User: The target is a SnoaL-like domain-containing protein from Geodermatophilaceae.

Target sequence: MPTLADDRDAIRDVYARYVLSLDTGAAAEFAALYTDDGVFVGGGTGGEDVVGRPSLEAFAAALAPGSMHRLSLNHAIDVDGDTAVCRSSIVVLAGTSVVSTGRVHDELRRVAGGWRIARRTFTPDPG

Starting minibinder: DPLYDEVLEAARINFAPYPHWTGRAVAAFAENYLAQNAPGVDPRRAERIVRRVVREMERERRERQ

Predicted structure:
């Protein structure tokens, strides 16, 4: 059985791959970090939820790779068996200019291939 | 100007998740986008495109409120 430390390490790796895949335009890799039914709450262009891997892949594919740099930070991870909750911070940059800061709340599930994000809520700071 | 249209559309898409952006951040995005995707563009045309993109993004946000 994986230890709590193993789970936390695996979840941190998910977050590293999350921001790097978005920044580099690796849209299929990005979408695979979510569960099949995963949801990015309010992440759509009109503020709609992005639901499921095909829609998450399309979301990532629409971005301009190399144009933004995302930092996922301060991962407070609570694991309970095959589920986890993570609270964290994000900073988004264009060049050296801050685009956004905010808070992220994630629900994660352990699936056959490892840990995946089931539901992400991003709460941007009001500028 | 079709290059302006391209940069504006890219900005709309990439900033959609981050509604509290600043004009400075949009300008930096547009400059980086042009350097990456249109490296031979006339510098004065590039500067005009960046300013137009920032203005239009700011106008659109005001109209949504």
């Amino acid at each position: 059985m994986p230890t709590l430390a193993d789970d936390r390490d695996a979840i941190r790796d998910v977050y590293a791959r999350y921001v790097l895949s978005l920044d580099t335009g690796a849209a299929a890799e990005f979408a695979a970090l979510y569960t099949d039914d995963g949801v990015f709450v309010g992440g759509g262009t009109g503020g709609e939820d992005v639901v499921g891997r095909p829609s998450l892949e399309a979301f990532a594919a629409a971005l301009a790779p190399g144009s933004m740099h995302r930092l996922s930070l301060n991962h407070a991870i609570d694991v309970d068996g095959d589920t986890a909750v993570c609270r964290s911070s994000i900073v988004v940059l264009a060049g050296t200019s801050v685009v956004s800061t905010g808070r992220v709340h994630d629900e994660l599930r352990r699936v056959a291939g490892g840990w995946r994000i089931a539901r992400r809520t991003f709460t941007p700071d009001p500028g | 100007d079709p290059l302006y249209d391209e940069v504006l559309e890219a900005a709309r898409i990439n900033f959609a998740p981050y509604p509290h952006w600043t004009g400075r951040a949009v300008a930096a995005f547009a400059e980086n986008y042009l350097a990456q995707n249109a490296p031979g563009v006339d510098p004065r045309r590039a500067e005009r495109i960046v300013r137009r993109v920032v203005r239009e993004m700011e106008r659109e946000r005001r109209e949504r409120q």

Expert: All structures and binding outcomes here are predictions, untested by experiment.

User: The binder's loop residue H20 rests against the target's P124, D125 and P126. What does H20L do?

Expert: It ranks lower than the starting design, and the binder is no longer placed reliably. Histidine's flat, polar ring may suit this stretch of prolines and aspartate better than leucine does.

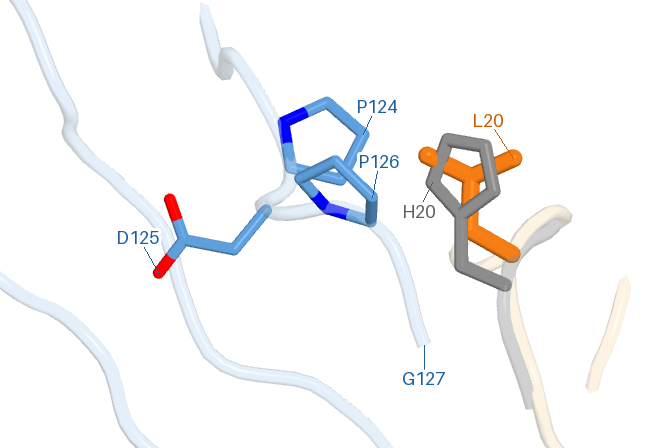
H20L beside target P124, D125, P126 and G127, with the old side chain gray, the new one orange and target residues blue. Throughout, dashed lines are the polar contacts of just the one model drawn; the text follows the consensus of the predictions, so the two can differ.

User: What about A16I, in the first helix, where alanine touches target T45?

Expert: Computed binding is about the same, so alanine stays. Isoleucine still reaches only T45, and although binder N14 adds packing against target A64, the extra bulk seems to offer little.

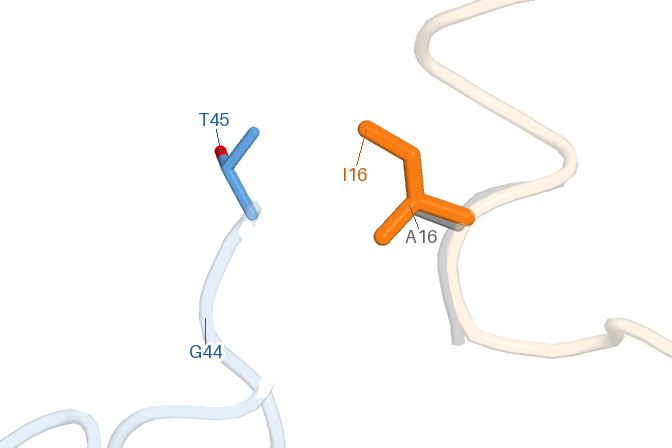
A16I with target G44 and T45.

User: Next door, F15 lies against target M68 and V99. How does F15Y fare?

Expert: It is a far poorer predicted binder, with no dependable binding mode. Tyrosine adds only a hydroxyl, which may be costly to bury against these nonpolar side chains.

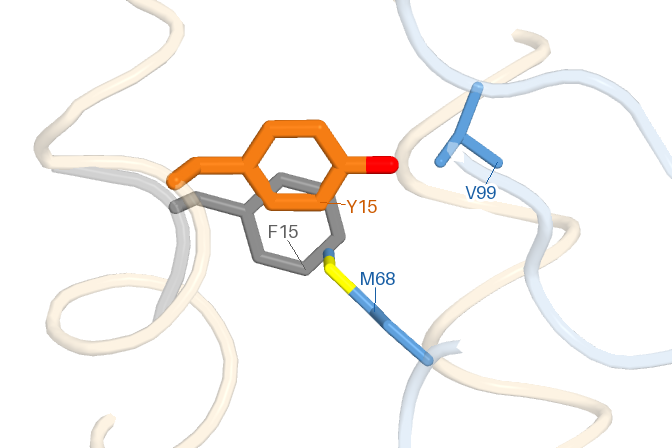
F15Y with target M68 and V99.

User: And N14E+F15H+P19M+A28V? On the target, N14 touches L63 and M68 and hydrogen-bonds to the A64 backbone, F15 meets M68 and V99, P19 meets P124, and A28 meets A94.

Expert: The calculation strongly disfavors this variant and yields no convincing complex. A more polar ring at position 15 could contribute, but the four mutations cannot be separated.

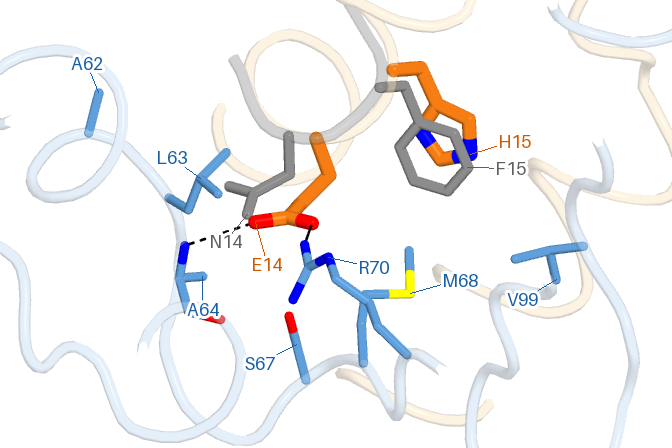
N14E and F15H amid target residues including L63, A64, M68 and V99.

User: In the second helix, F29 contacts target A64, S67 and M68. What happens with F29W?

Expert: Computed binding goes up, making this the best design so far. Tryptophan keeps S67 and M68, trades A64 for A94 and hydrogen-bonds to S67, while binder A28 loses its packing against A94. The larger ring probably spans this patch more fully.

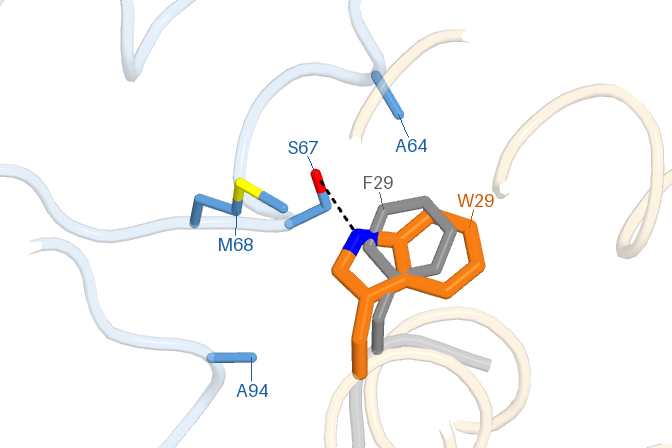
F29W with target A64, S67, M68 and A94.

User: Suppose W29M then replaces that ring lying on target S67, M68 and A94.

Expert: The variant ranks far lower and has no trustworthy placement, so W29 stays. Flexible methionine presumably lacks the broad, flat face that both aromatic residues offer.

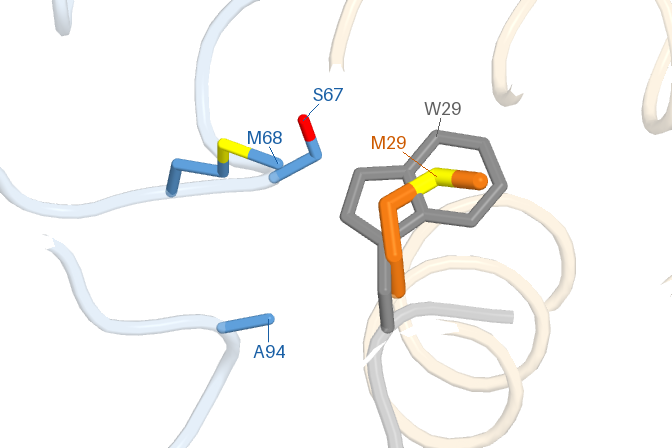
W29M with target S67, M68 and A94.

User: Further along that helix, Q36 touches target G66 and hydrogen-bonds to its backbone. Does Q36N matter?

Expert: The ranking hardly moves, and Q36 is retained. Asparagine keeps the hydrogen bond without the packing, suggesting that this packing adds little.

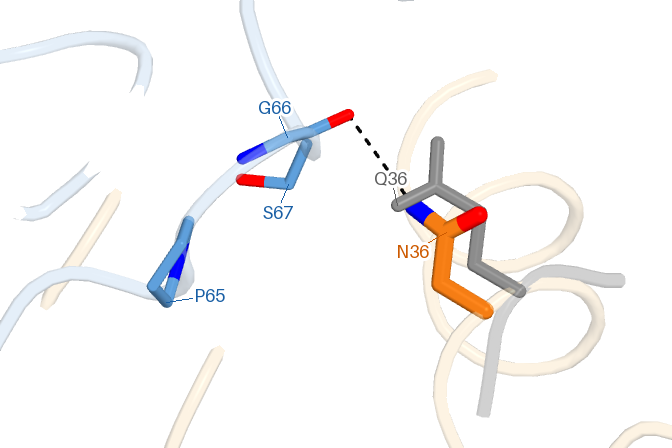
Q36N with target P65, G66 and S67.

User: In the first helix, I13 sits against target A62. What does I13S give?

Expert: It is predicted to bind more weakly. Serine still touches A62, binder N14 gains a hydrogen bond to target S67, and binder P19 meets target P124. Those additions apparently cannot make up for isoleucine's nonpolar surface.

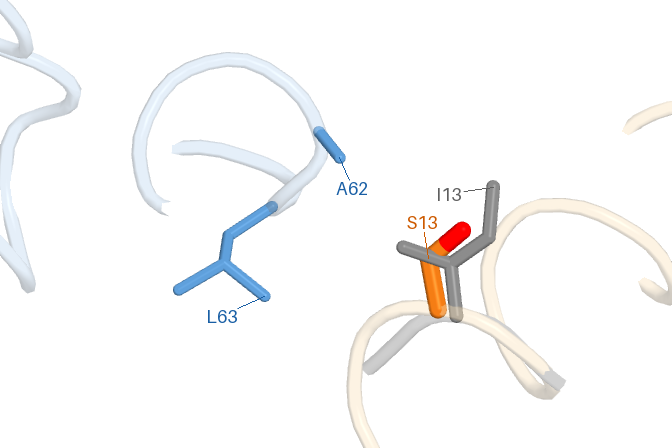
I13S with target A62 and L63.

User: Returning to the alanine beside target T45, how about A16H?

Expert: It ranks level with the best design so far and is not carried forward. Histidine hydrogen-bonds to the target backbone at G43 and G44 and touches G44 and T45, while binder P19 meets target P124. The new bonds may only repay the cost of displacing water.

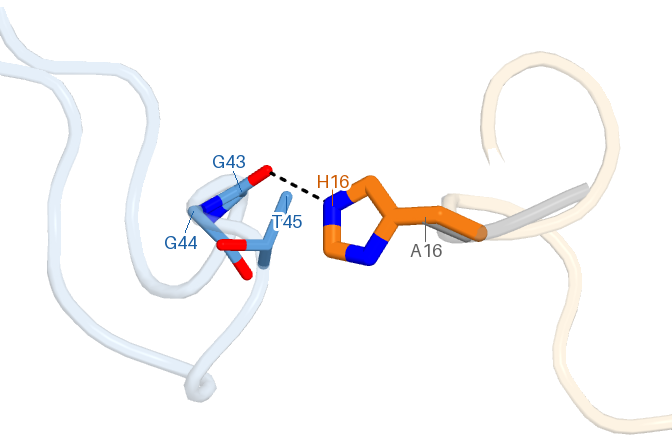
A16H with target G43, G44 and T45.

User: Consider F15L+Y18M+A28T+Y33R. On the target, F15 contacts M68 and V99, while Y18 nestles among M68, V92, V99, S100 and F122 and hydrogen-bonds to R70. Binder A28 grazes target A94 and S97, and Y33 leans on A64.

Expert: Computed binding drops sharply, leaving no reliable arrangement of the two chains. Removing three aromatic rings probably strips away too much packing, though no single mutation can be blamed.

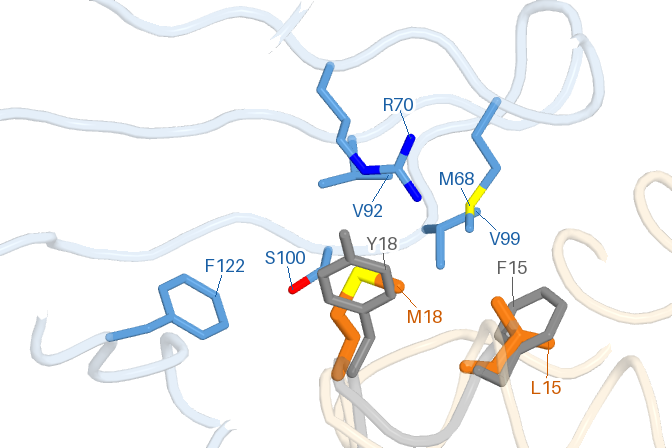
Y18M and F15L with target M68, R70, V92, V99, S100 and F122.

User: What does Y18M do alone, at that loop position bonded to target R70?

Expert: It is a poorer predicted binder, though less severely so than the combination. Methionine keeps target M68, V92, S100 and F122 but loses V99 and the R70 bond. Despite gains elsewhere, including a backbone hydrogen bond between binder H20 and target G127, the pocket seems to prefer tyrosine's ring and polar tip.

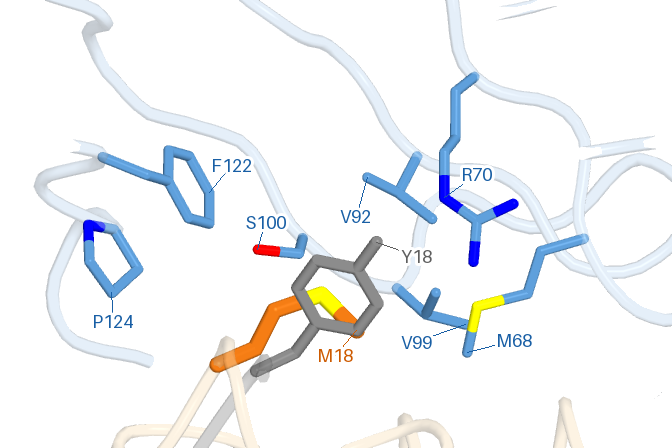
Y18M with target residues including M68, R70, V92, V99 and F122.

User: And F15K, in place of the ring on target M68 and V99?

Expert: The calculation disfavors it. Lysine finds no lasting partner, and binder Y18 loses V99, although binder N14 and W21 pick up M68 and P19 meets P124. A charged side chain is probably a poor match for this greasy patch.

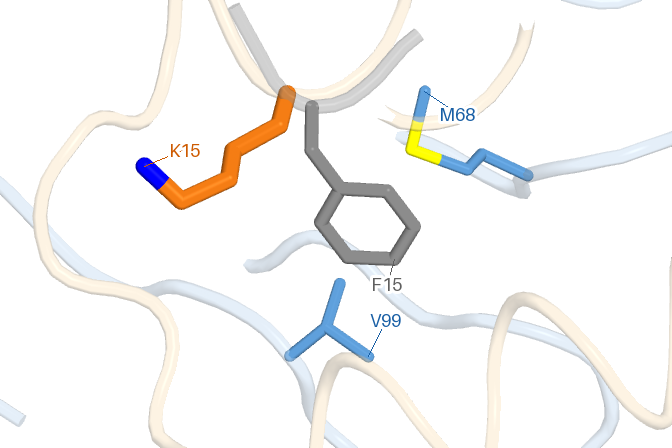
F15K with target M68 and V99.

User: N32, in the second helix, only brushes target A94 and G95. What comes of N32V?

Expert: It is predicted to bind more tightly and joins F29W in the best design so far. Valine settles against target S67, so a compact nonpolar group may fit this edge more snugly than the amide.

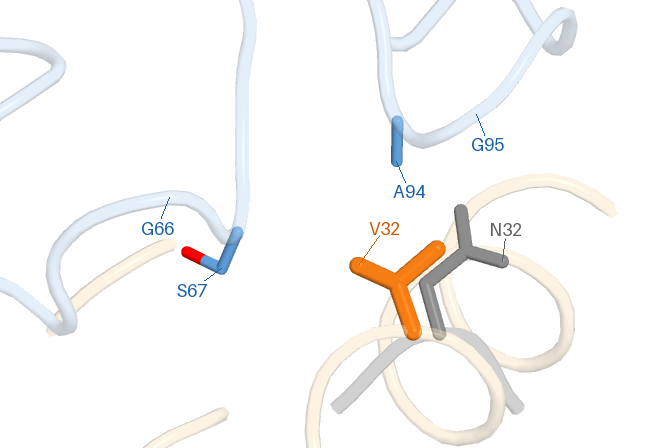
N32V with target G66, S67, A94 and G95.

User: How does P2E+N14D+P17M+V41A compare? Binder P2 and V41 have no persistent target contacts. N14 touches target L63 and A64 and bonds to the A64 backbone, and loop residue P17 meets target F59.

Expert: This variant ranks higher, and all four mutations are carried forward. M17 reaches target F40 as well as F59, D14 preserves asparagine's contacts, and E2 and A41 stay unengaged. Binder H20 loses target P124, and W29 loses its hydrogen bond to S67. Methionine's reach across two aromatic rings is a plausible cause, but no variant isolates it.

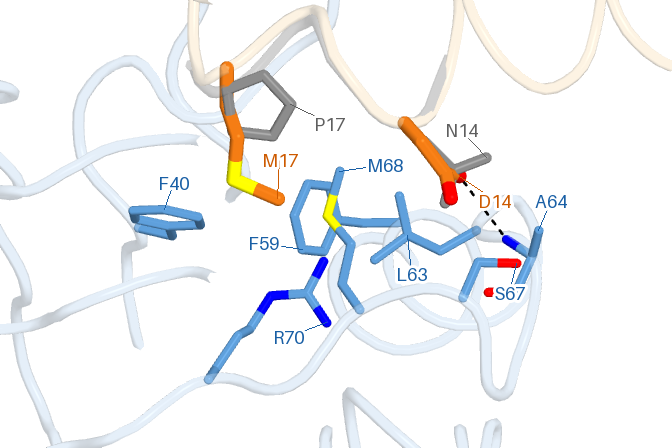
N14D and P17M with target residues including F40, F59, L63 and A64.

User: Q36 still touches target G66 and bonds to its backbone. What about Q36L?

Expert: Computed binding is essentially unchanged, so glutamine remains. Leucine touches G66 without the hydrogen bond, which suggests that the bond is dispensable.

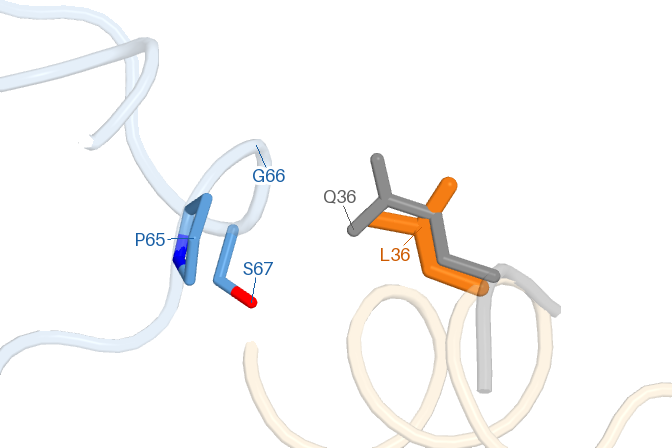
Q36L with target P65, G66 and S67.

User: What if F15Q changes the phenylalanine on target M68 and V99?

Expert: It is predicted to bind much more weakly. Glutamine holds no stable contact, and binder Y18 loses both V99 and its bond to target R70. Binder D14 shifts its packing from target A64 to M68, and M17 gains F122. F15 may both cover the nonpolar patch and help position Y18.

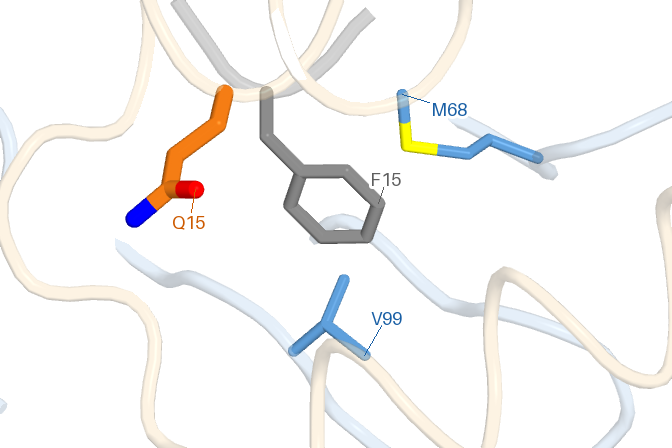
F15Q with target M68 and V99.

User: D5, in the first helix, has no regular contact with the target. What does D5E do?

Expert: It ranks about the same and is not kept. Glutamate also stays clear of the target, so swapping one acid for another here probably changes little.

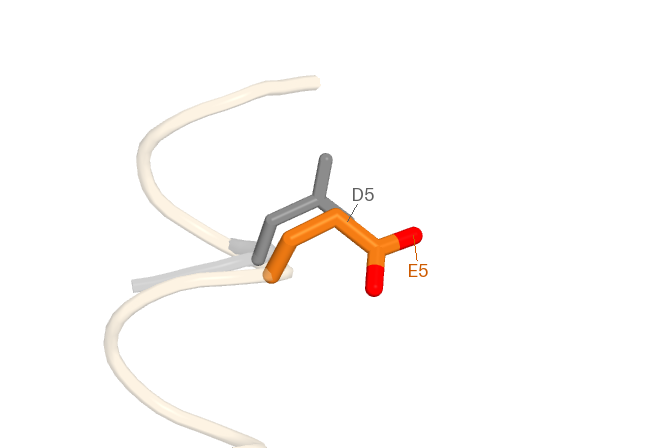
D5E, with no target residue near enough to be drawn.

User: Which design is best overall, and what does this target want from a binder?

Expert: The best carries P2E+N14D+P17M+F29W+N32V+V41A. It ranks far above the start and has a confidently predicted interface.

Final sequence: DELYDEVLEAARIDFAMYPHWTGRAVAAWAEVYLAQNAPGADPRRAERIVRRVVREMERERRERQ

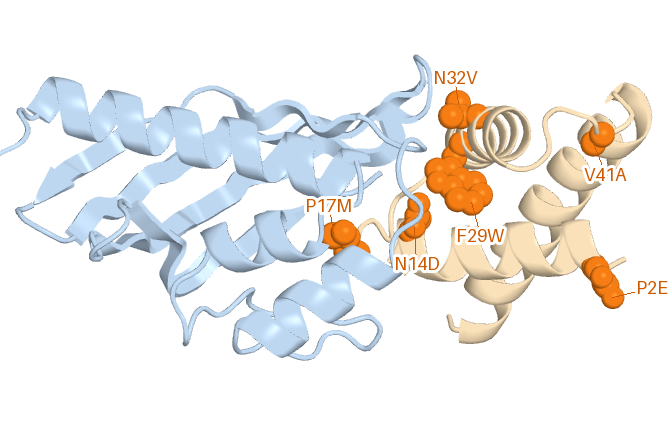
The final complex, with the target pale blue, the binder pale orange and side chains that differ from the start as orange spheres.

The predictions favor three aromatic binder residues around target M68. Position 15 prefers phenylalanine, which also covers V99. Position 18 prefers tyrosine, lying among V92, V99, S100 and F122 and bonding to R70. Position 29 does best with tryptophan across S67 and A94, probably for its broad surface, since its hydrogen bond is absent from the final design.

Around that core, they favor isoleucine at 13 against target A62, histidine at 20 beside target P126, and valine at 32, although its S67 contact does not persist in the final model. Methionine at 17, against target F40 and F59, is favored only as part of a combination.

The calculations argue against polar or charged replacements for F15, even tyrosine, and against methionine at 18 or 29, serine at 13 and leucine at 20. Binder positions 5, 16 and 36 tolerate the mutations tried, and extra hydrogen bonds from position 16 to the target's glycine-rich loop bring no predicted gain.